# Mutating a helical minibinder against a bacterial STAS domain

The target, a bacterial STAS domain-containing protein: MHTKDAFSIKVETKGEVTIVHIKGSLIEEAGIALSTEVTKKIDEGCRRFIFDFGHSLTISSPTVATILDLAERIVDGKGGKLIVSSLTDLNMKVFEMVGIFLYAEACPTVQEAEVQVML

The starting binder, 73 residues long: PTIRELRRRQYRALEALREDLPPERYEELAREFFRVFGEFLGAEEDPDAEVTPEELRRDRKDVLPVLEELLAQ

A model of the two together, with the target as the first chain:
Amino acid sequence: MHTKDAFSIKVETKGEVTIVHIKGSLIEEAGIALSTEVTKKIDEGCRRFIFDFGHSLTISSPTVATILDLAERIVDGKGGKLIVSSLTDLNMKVFEMVGIFLYAEACPTVQEAEVQVML
Amino acid sequence: PTIRELRRRQYRALEALREDLPPERYEELAREFFRVFGEFLGAEEDPDAEVTPEELRRDRKDVLPVLEELLAQ
């Protein structure tokens, strides 16, 4: 069974918040899709983002790099806010090591992230 | 945050990975990580300066290859 389509990116808008639900195995193509969808929302004027990793499995190195680039662009470039939610302990350590939390914050759940992103 | 704070957080995250990895894999990762960050710590001109986007992008170029095999798991 081929599983190259084992990821999905679903964007949900709730008021001023753009919630990006990231599911499955996040191979390089997932990073590209994520960047495309988030860039579209940035260009539309969205500035408050939640990346929900609650149903994600593995995250490839190119996808981690893409997330860092997006975090920098959202927060430093546009003055917005990014919260990543529902990370595993391993991915928390990886995100810390690559410096994503210079720009983004982490929350255990999407529900907590919805509150934090508005503060 | 300052460069000092960023490096402290990075080293703590590396140390914490010991509990998540087989010893052989951890030792390999730690050697690679120290090679990268040891060089940058030795070059730190002002560790109390705020971290810049340029510094982070430079660190990323050097750090991600070190993490690649870990992330492929």

The site is a mostly helical surface where the target's Val64, Leu68, Val94, Met97, Val98 and Leu102 form a hydrophobic patch, edged by charged Asp69, Glu72, Lys93 and Glu96. The binder meets it chiefly with its first and third helices. All structures and effects on binding here come from prediction, not from laboratory measurement.

## 1. Pro1Val, Gln10Glu and Leu14Met

These mutations are together predicted to be severely damaging, and the binder cannot be placed reliably. Its Pro1 originally touches target Leu102, while Leu14 grazes target Met97 and Gln10 hydrogen-bonds to that methionine's backbone. Glutamate lacks glutamine's amide donor, a possible cause that this variant does not isolate.

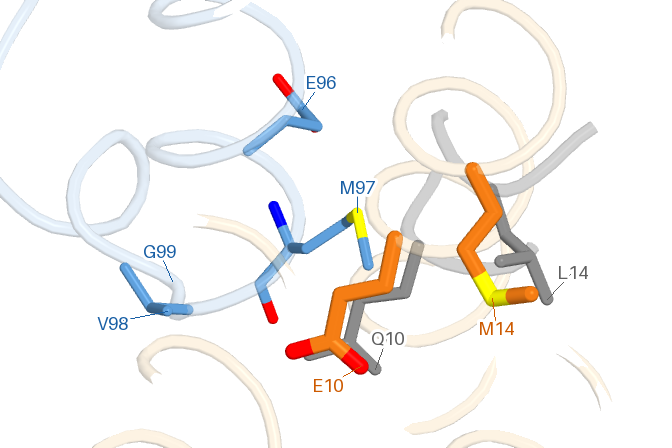
Gln10Glu and Leu14Met overlaid on the earlier pose near target Glu96 to Gly99, with old side chains gray, new ones orange and target residues blue. Dashes in these pictures mark polar contacts in a single prediction; only those that persist from model to model count as bonds in the text.

## 2. Gln10Leu, Ala13Tyr and Asp20Trp

The variant ranks far worse than the start and has no dependable pose. In the first helix, it removes the Gln10 hydrogen bond and Asp20's salt bridge to target Lys93. It also puts a ring where little Ala13 fits against target Lys93, Glu96 and Met97. Any of these could be responsible.

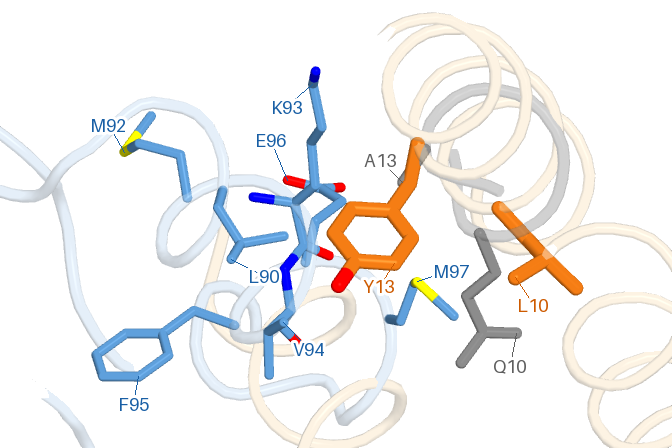
Ala13Tyr and Gln10Leu overlaid on the earlier pose near target Lys93, Glu96 and Met97.

## 3. Arg9Lys and Leu71Phe

Heavy damage is predicted for this pair, with the docking left uncertain. Binder Arg9 forms a salt bridge with target Glu96, and Leu71, in the third helix, rests on target Ser61 and Val94. Charge and hydrophobicity are conserved, so shape may matter.

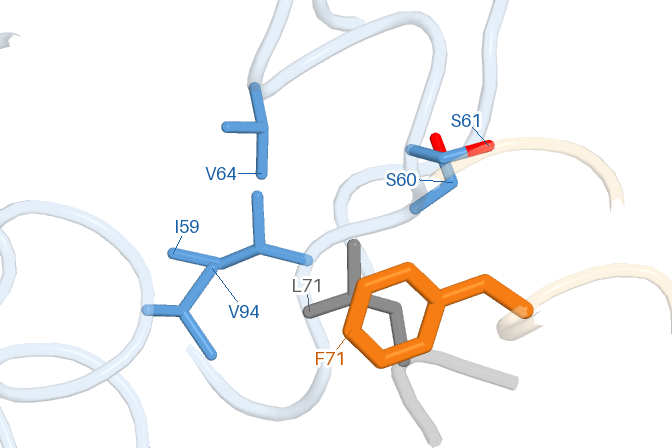
Leu71Phe beside target Ser61, Val64 and Val94.

## 4. Arg60His and Leu71Tyr

This combination ranks far worse, with no trustworthy complex. Binder Arg60 lies across target Ala65 and Leu68 and pairs with Asp69, a salt bridge that shorter, mostly neutral histidine is unlikely to keep. Binder position 71 again receives a ring, so the cause is ambiguous.

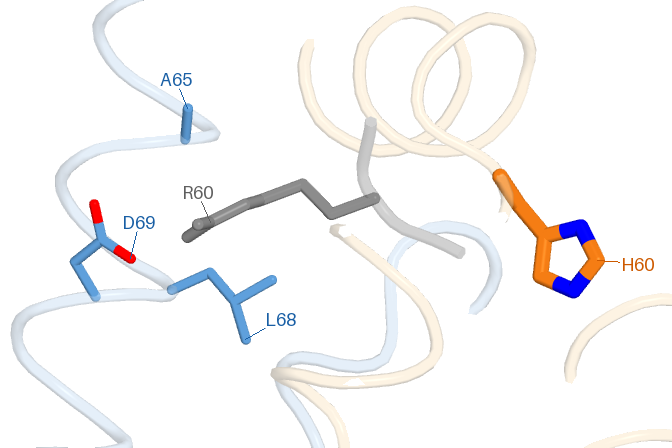
Arg60His overlaid on the earlier pose by target Ala65, Leu68 and Asp69.

## 5. Pro1Val

On its own, Pro1Val is predicted to be advantageous and gives the best design so far. The binder's N-terminal residue still touches target Leu102, while Arg9 loses its salt bridge to target Glu96, so the contacts do not explain the gain. Suspicion in the first variant now shifts to Gln10Glu and Leu14Met.

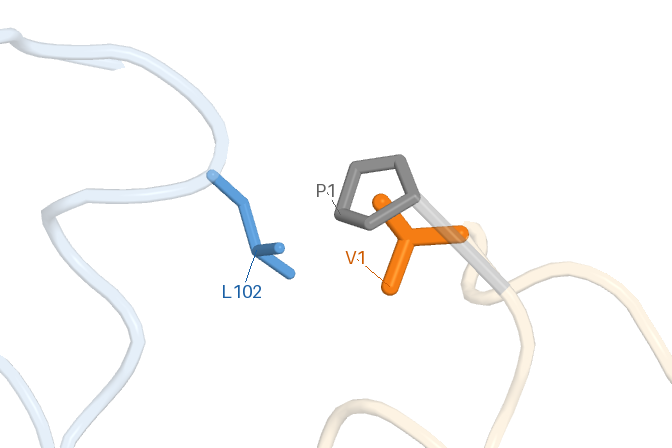
Pro1Val next to target Leu102.

## 6. Glu28Asp and Phe40Asn

Both mutations together are predicted to be tolerated, ranking level with the Val1 design, and are not kept. These second-helix positions make no lasting target contact before or after, which probably explains the indifference.

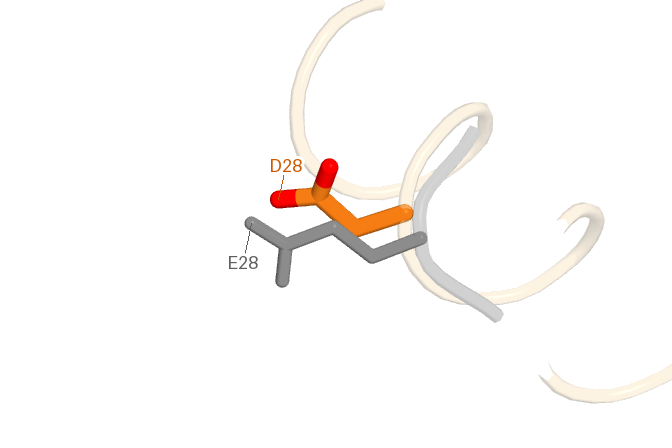
Glu28Asp, with no target residue near enough to draw.

## 7. Ala13Ile and Arg57Tyr

The pair ranks far below the best design so far and yields no reliable pose. Tyrosine cannot reproduce binder Arg57's salt bridge to target Glu72, and branched isoleucine may crowd the spot where Ala13 meets target Lys93, Glu96 and Met97. The two effects cannot be separated.

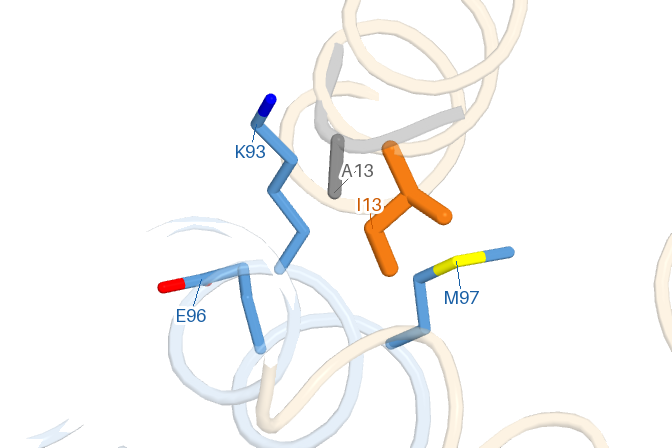
Ala13Ile overlaid on the earlier pose against target Lys93, Glu96 and Met97.

## 8. Leu17Pro and Leu56Phe

These mutations are predicted to be very damaging, leaving the binder's placement unresolved. Its Leu17 contacts target Lys93 and Met97, and proline there could disrupt the first helix. Its Leu56 nestles against target Gly99, Leu102 and Tyr103, where a ring may not fit.

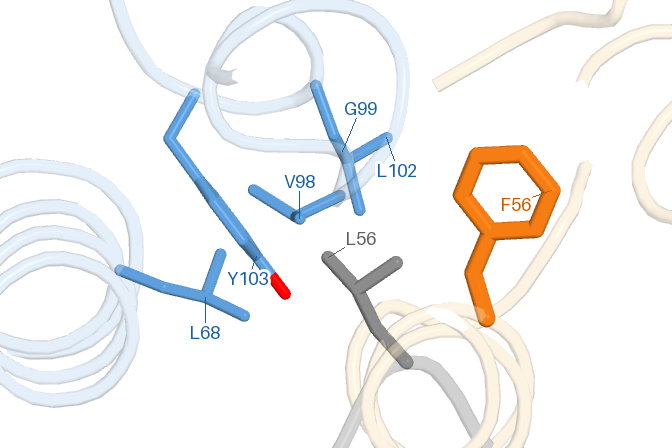
Leu56Phe among target Leu68, Gly99, Leu102 and Tyr103.

## 9. Leu71Val

Leu71Val alone ranks far worse, with no credible docking. In the best design so far, binder Leu71 reaches target Ser61, Val64 and Val94. Valine is shorter and less suited to a helix. Since variants with rings here also fared poorly, I infer a need for leucine's particular shape.

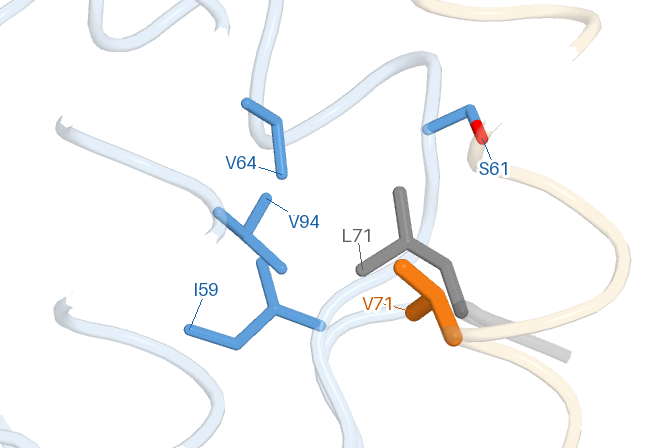
Leu71Val near target Ser61, Val64 and Val94.

## 10. Ala16Gly and Leu64Gln

This variant ranks worse. Binder Gly16 keeps the backbone hydrogen bond to target Lys93 but loses alanine's packing. Binder Leu64 covers target Val64 and Ala65, whereas polar glutamine only brushes Ser61, and binder Leu67 shifts from target Met97 to Val98. Lost hydrophobic contact is a plausible cause, as is glycine loosening the helix.

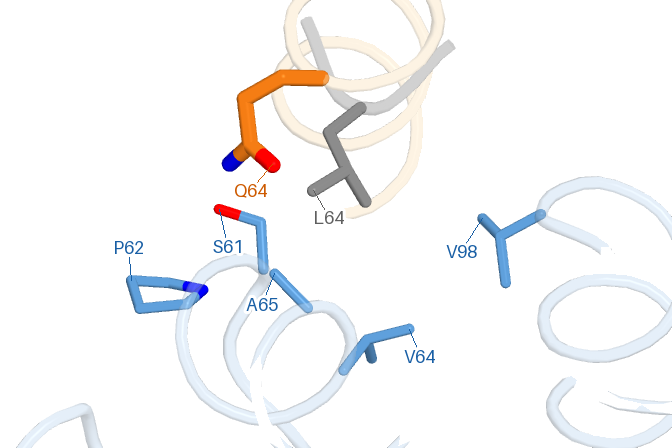
Leu64Gln near target Ser61, Val64 and Ala65.

## 11. Leu14Trp and Leu67Phe

The prediction for these two is strongly damaging. Both rings touch target Met97, as the leucines did, but binder Phe33 loses that methionine and Ala13 loses target Lys93. The added bulk appears to push neighbours out of place.

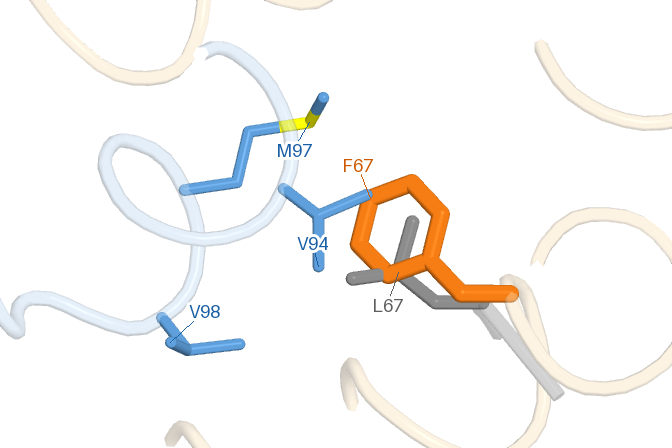
Leu67Phe beside target Val94, Met97 and Val98.

## 12. Leu56Trp and Leu64Tyr

With these mutations the design ranks far worse and cannot be docked with confidence. Binder Leu56 lies against target Gly99, Leu102 and Tyr103, and binder Leu64 against target Val64 and Ala65. Such small target residues suggest a close approach with little room for rings, though neither mutation is tested alone.

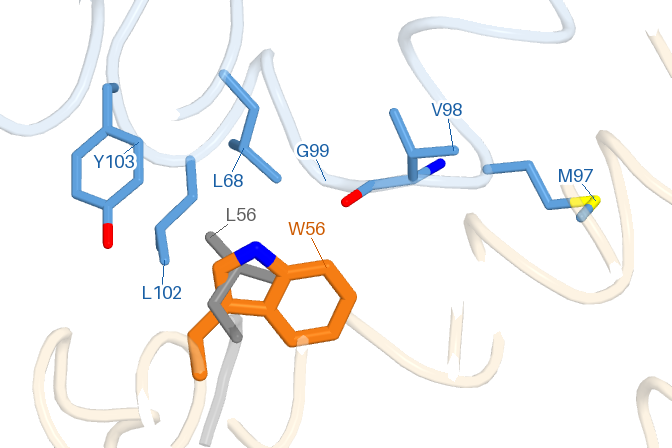
Leu56Trp near target Gly99, Leu102 and Tyr103.

## 13. Arg9Lys

Even alone, Arg9Lys is predicted to be severely damaging, and no reliable pose emerges. In the Val1 design, binder Arg9 leans on target Glu96 without a salt bridge, so its longer reach or flat guanidinium may matter beyond its charge. This mutation could also account for the third variant's result.

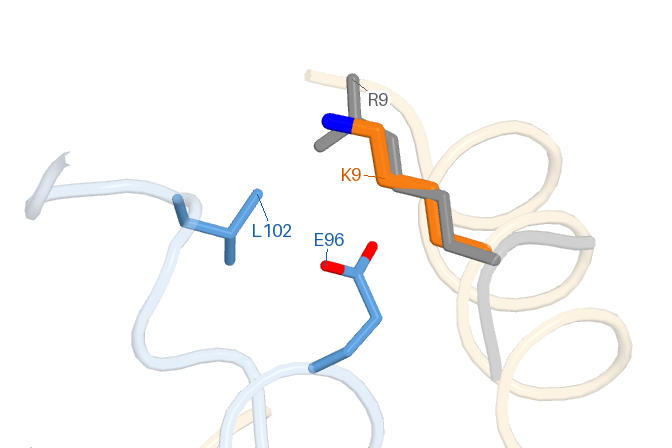
Arg9Lys with target Glu96 and Leu102.

## 14. Val1Tyr and Arg60Ser

This pair ranks better and becomes the best design so far. Binder Tyr1 adds contact with target Phe101 and a hydrogen bond to the Leu102 backbone. Ser60 only skims target Leu68 and Val98, giving up arginine's salt bridge to Asp69 and hydrogen bond to the Ala65 backbone. Elsewhere, binder Arg9 regains its bridge to target Glu96, and Ala16 loses its hydrogen bond to target Lys93.

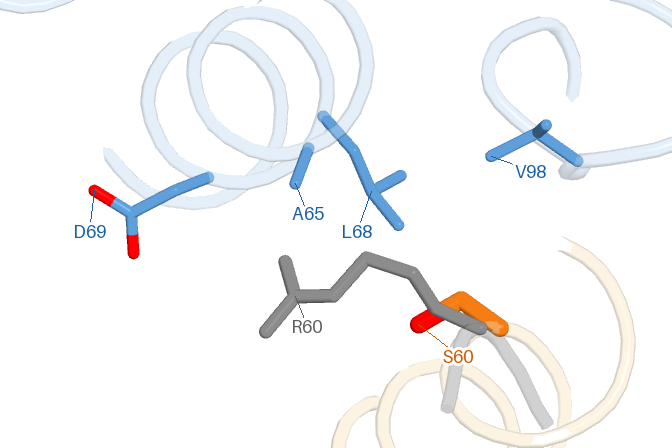
Arg60Ser near target Ala65, Leu68, Asp69 and Val98.

## 15. Tyr1Ile

Tyr1Ile is predicted to be tolerated, with essentially no change, so tyrosine stays. Isoleucine still touches target Leu102, but the Phe101 contact and backbone hydrogen bond disappear, as does binder Arg9's salt bridge. Those extras seem to contribute little.

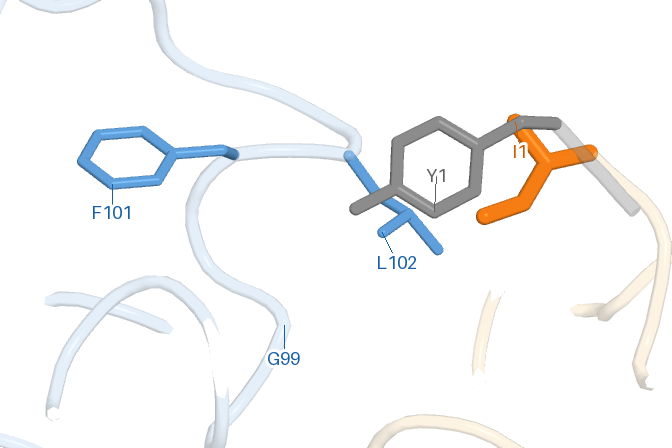
Tyr1Ile by target Phe101 and Leu102.

## 16. Ser60Arg

Restoring arginine ranks worse, so serine stays. Binder Arg60 again lies on target Leu68 and pairs with Asp69, and Ala16 recovers its hydrogen bond, but Ala13 loses contact with target Glu96. The contacts hardly explain the drop; perhaps a small residue lets the binder seat better. The reversal suggests serine contributed to the gain in variant 14.

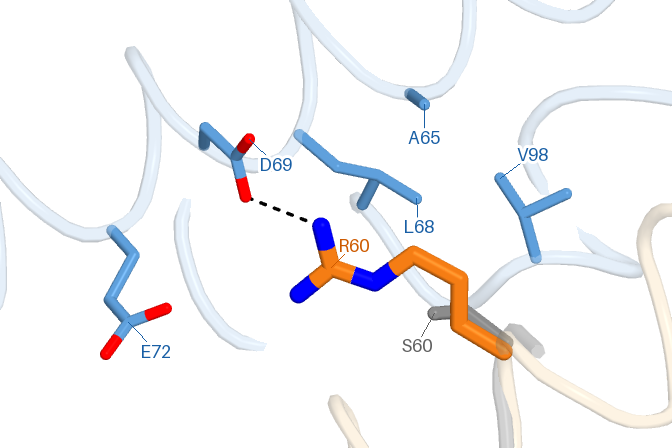
Ser60Arg near target Leu68 and Asp69.

## 17. Tyr1Thr, Ala43Glu and Leu70Ile

Together these are predicted to be advantageous, and all are carried forward. Binder Thr1 keeps only the contact with target Leu102, and position 43 remains off the interface. Ile70 grazes target Leu90 and Val94, where leucine sat firmly on Leu90. Binder Ala16 regains its hydrogen bond to target Lys93, but no contact clearly accounts for the improvement.

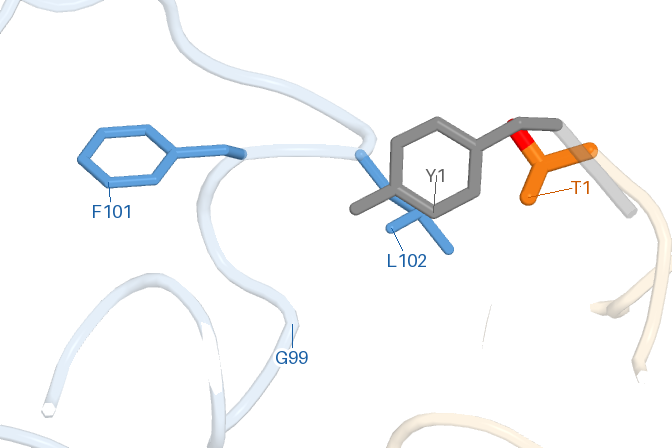
Tyr1Thr near target Phe101 and Leu102.

## 18. Leu6Phe and Ala16Leu

The variant ranks better, and both first-helix mutations are kept. Binder Phe6 retains leucine's contact with target Leu102 and extends to Gly99, whose missing side chain can leave room for a ring. Leu16 lies along target Lys93, though the backbone hydrogen bond is lost. Either may help by burying more nonpolar surface.

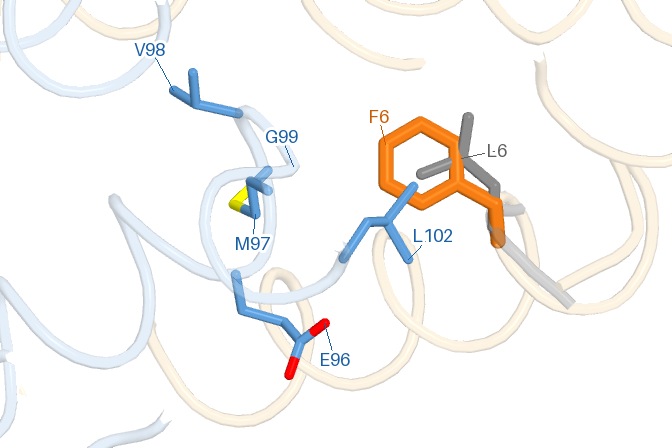
Leu6Phe beside target Gly99 and Leu102.

## The final design and the target's preferences

Variant 18 is the best overall, ranking far better than the start with a confidently predicted interface. It carries Pro1Thr, Leu6Phe, Ala16Leu, Ala43Glu, Arg60Ser and Leu70Ile.

Its sequence: TTIREFRRRQYRALELLREDLPPERYEELAREFFRVFGEFLGEEEDPDAEVTPEELRRDSKDVLPVLEEILAQ

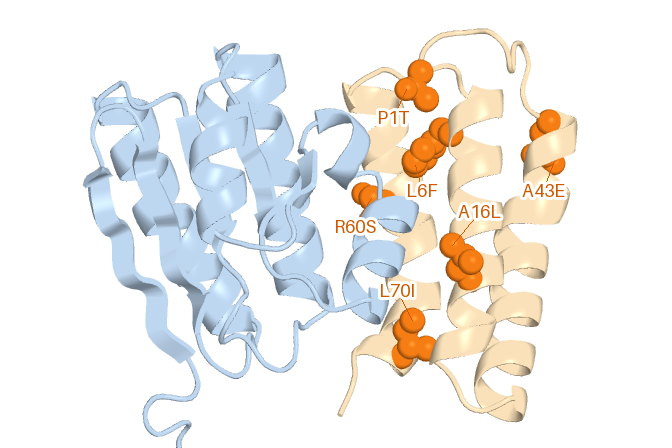
The final complex, with the target pale blue, the binder pale orange and side chains that differ from the start as orange spheres.

The predictions favor a close aliphatic fit to the target's hydrophobic patch, with binder leucines at 56, 64, 67 and 71 along the third helix and at 14 and 17 around target Met97 and Lys93. Binder Ala13 stays small, and Gln10 hydrogen-bonds to the Met97 backbone. At the rim, binder Arg9, Asp20 and Arg57 complement target Glu96, Lys93 and Glu72. Among these positions, only Arg9 and Leu71 are shown by single mutations to be sensitive.

Serine is favored over arginine at binder position 60, despite the lost salt bridge. Position 1 accepts varied side chains against target Leu102, and Phe6 with Leu16 shows that extra hydrophobic bulk can suit the first helix. The predictions argue against Lys9 and Val71 and, on the weaker evidence of combined mutations, against rings at 13, 14, 56, 64, 67 or 71, a polar residue at 64, and glycine or proline within the first helix.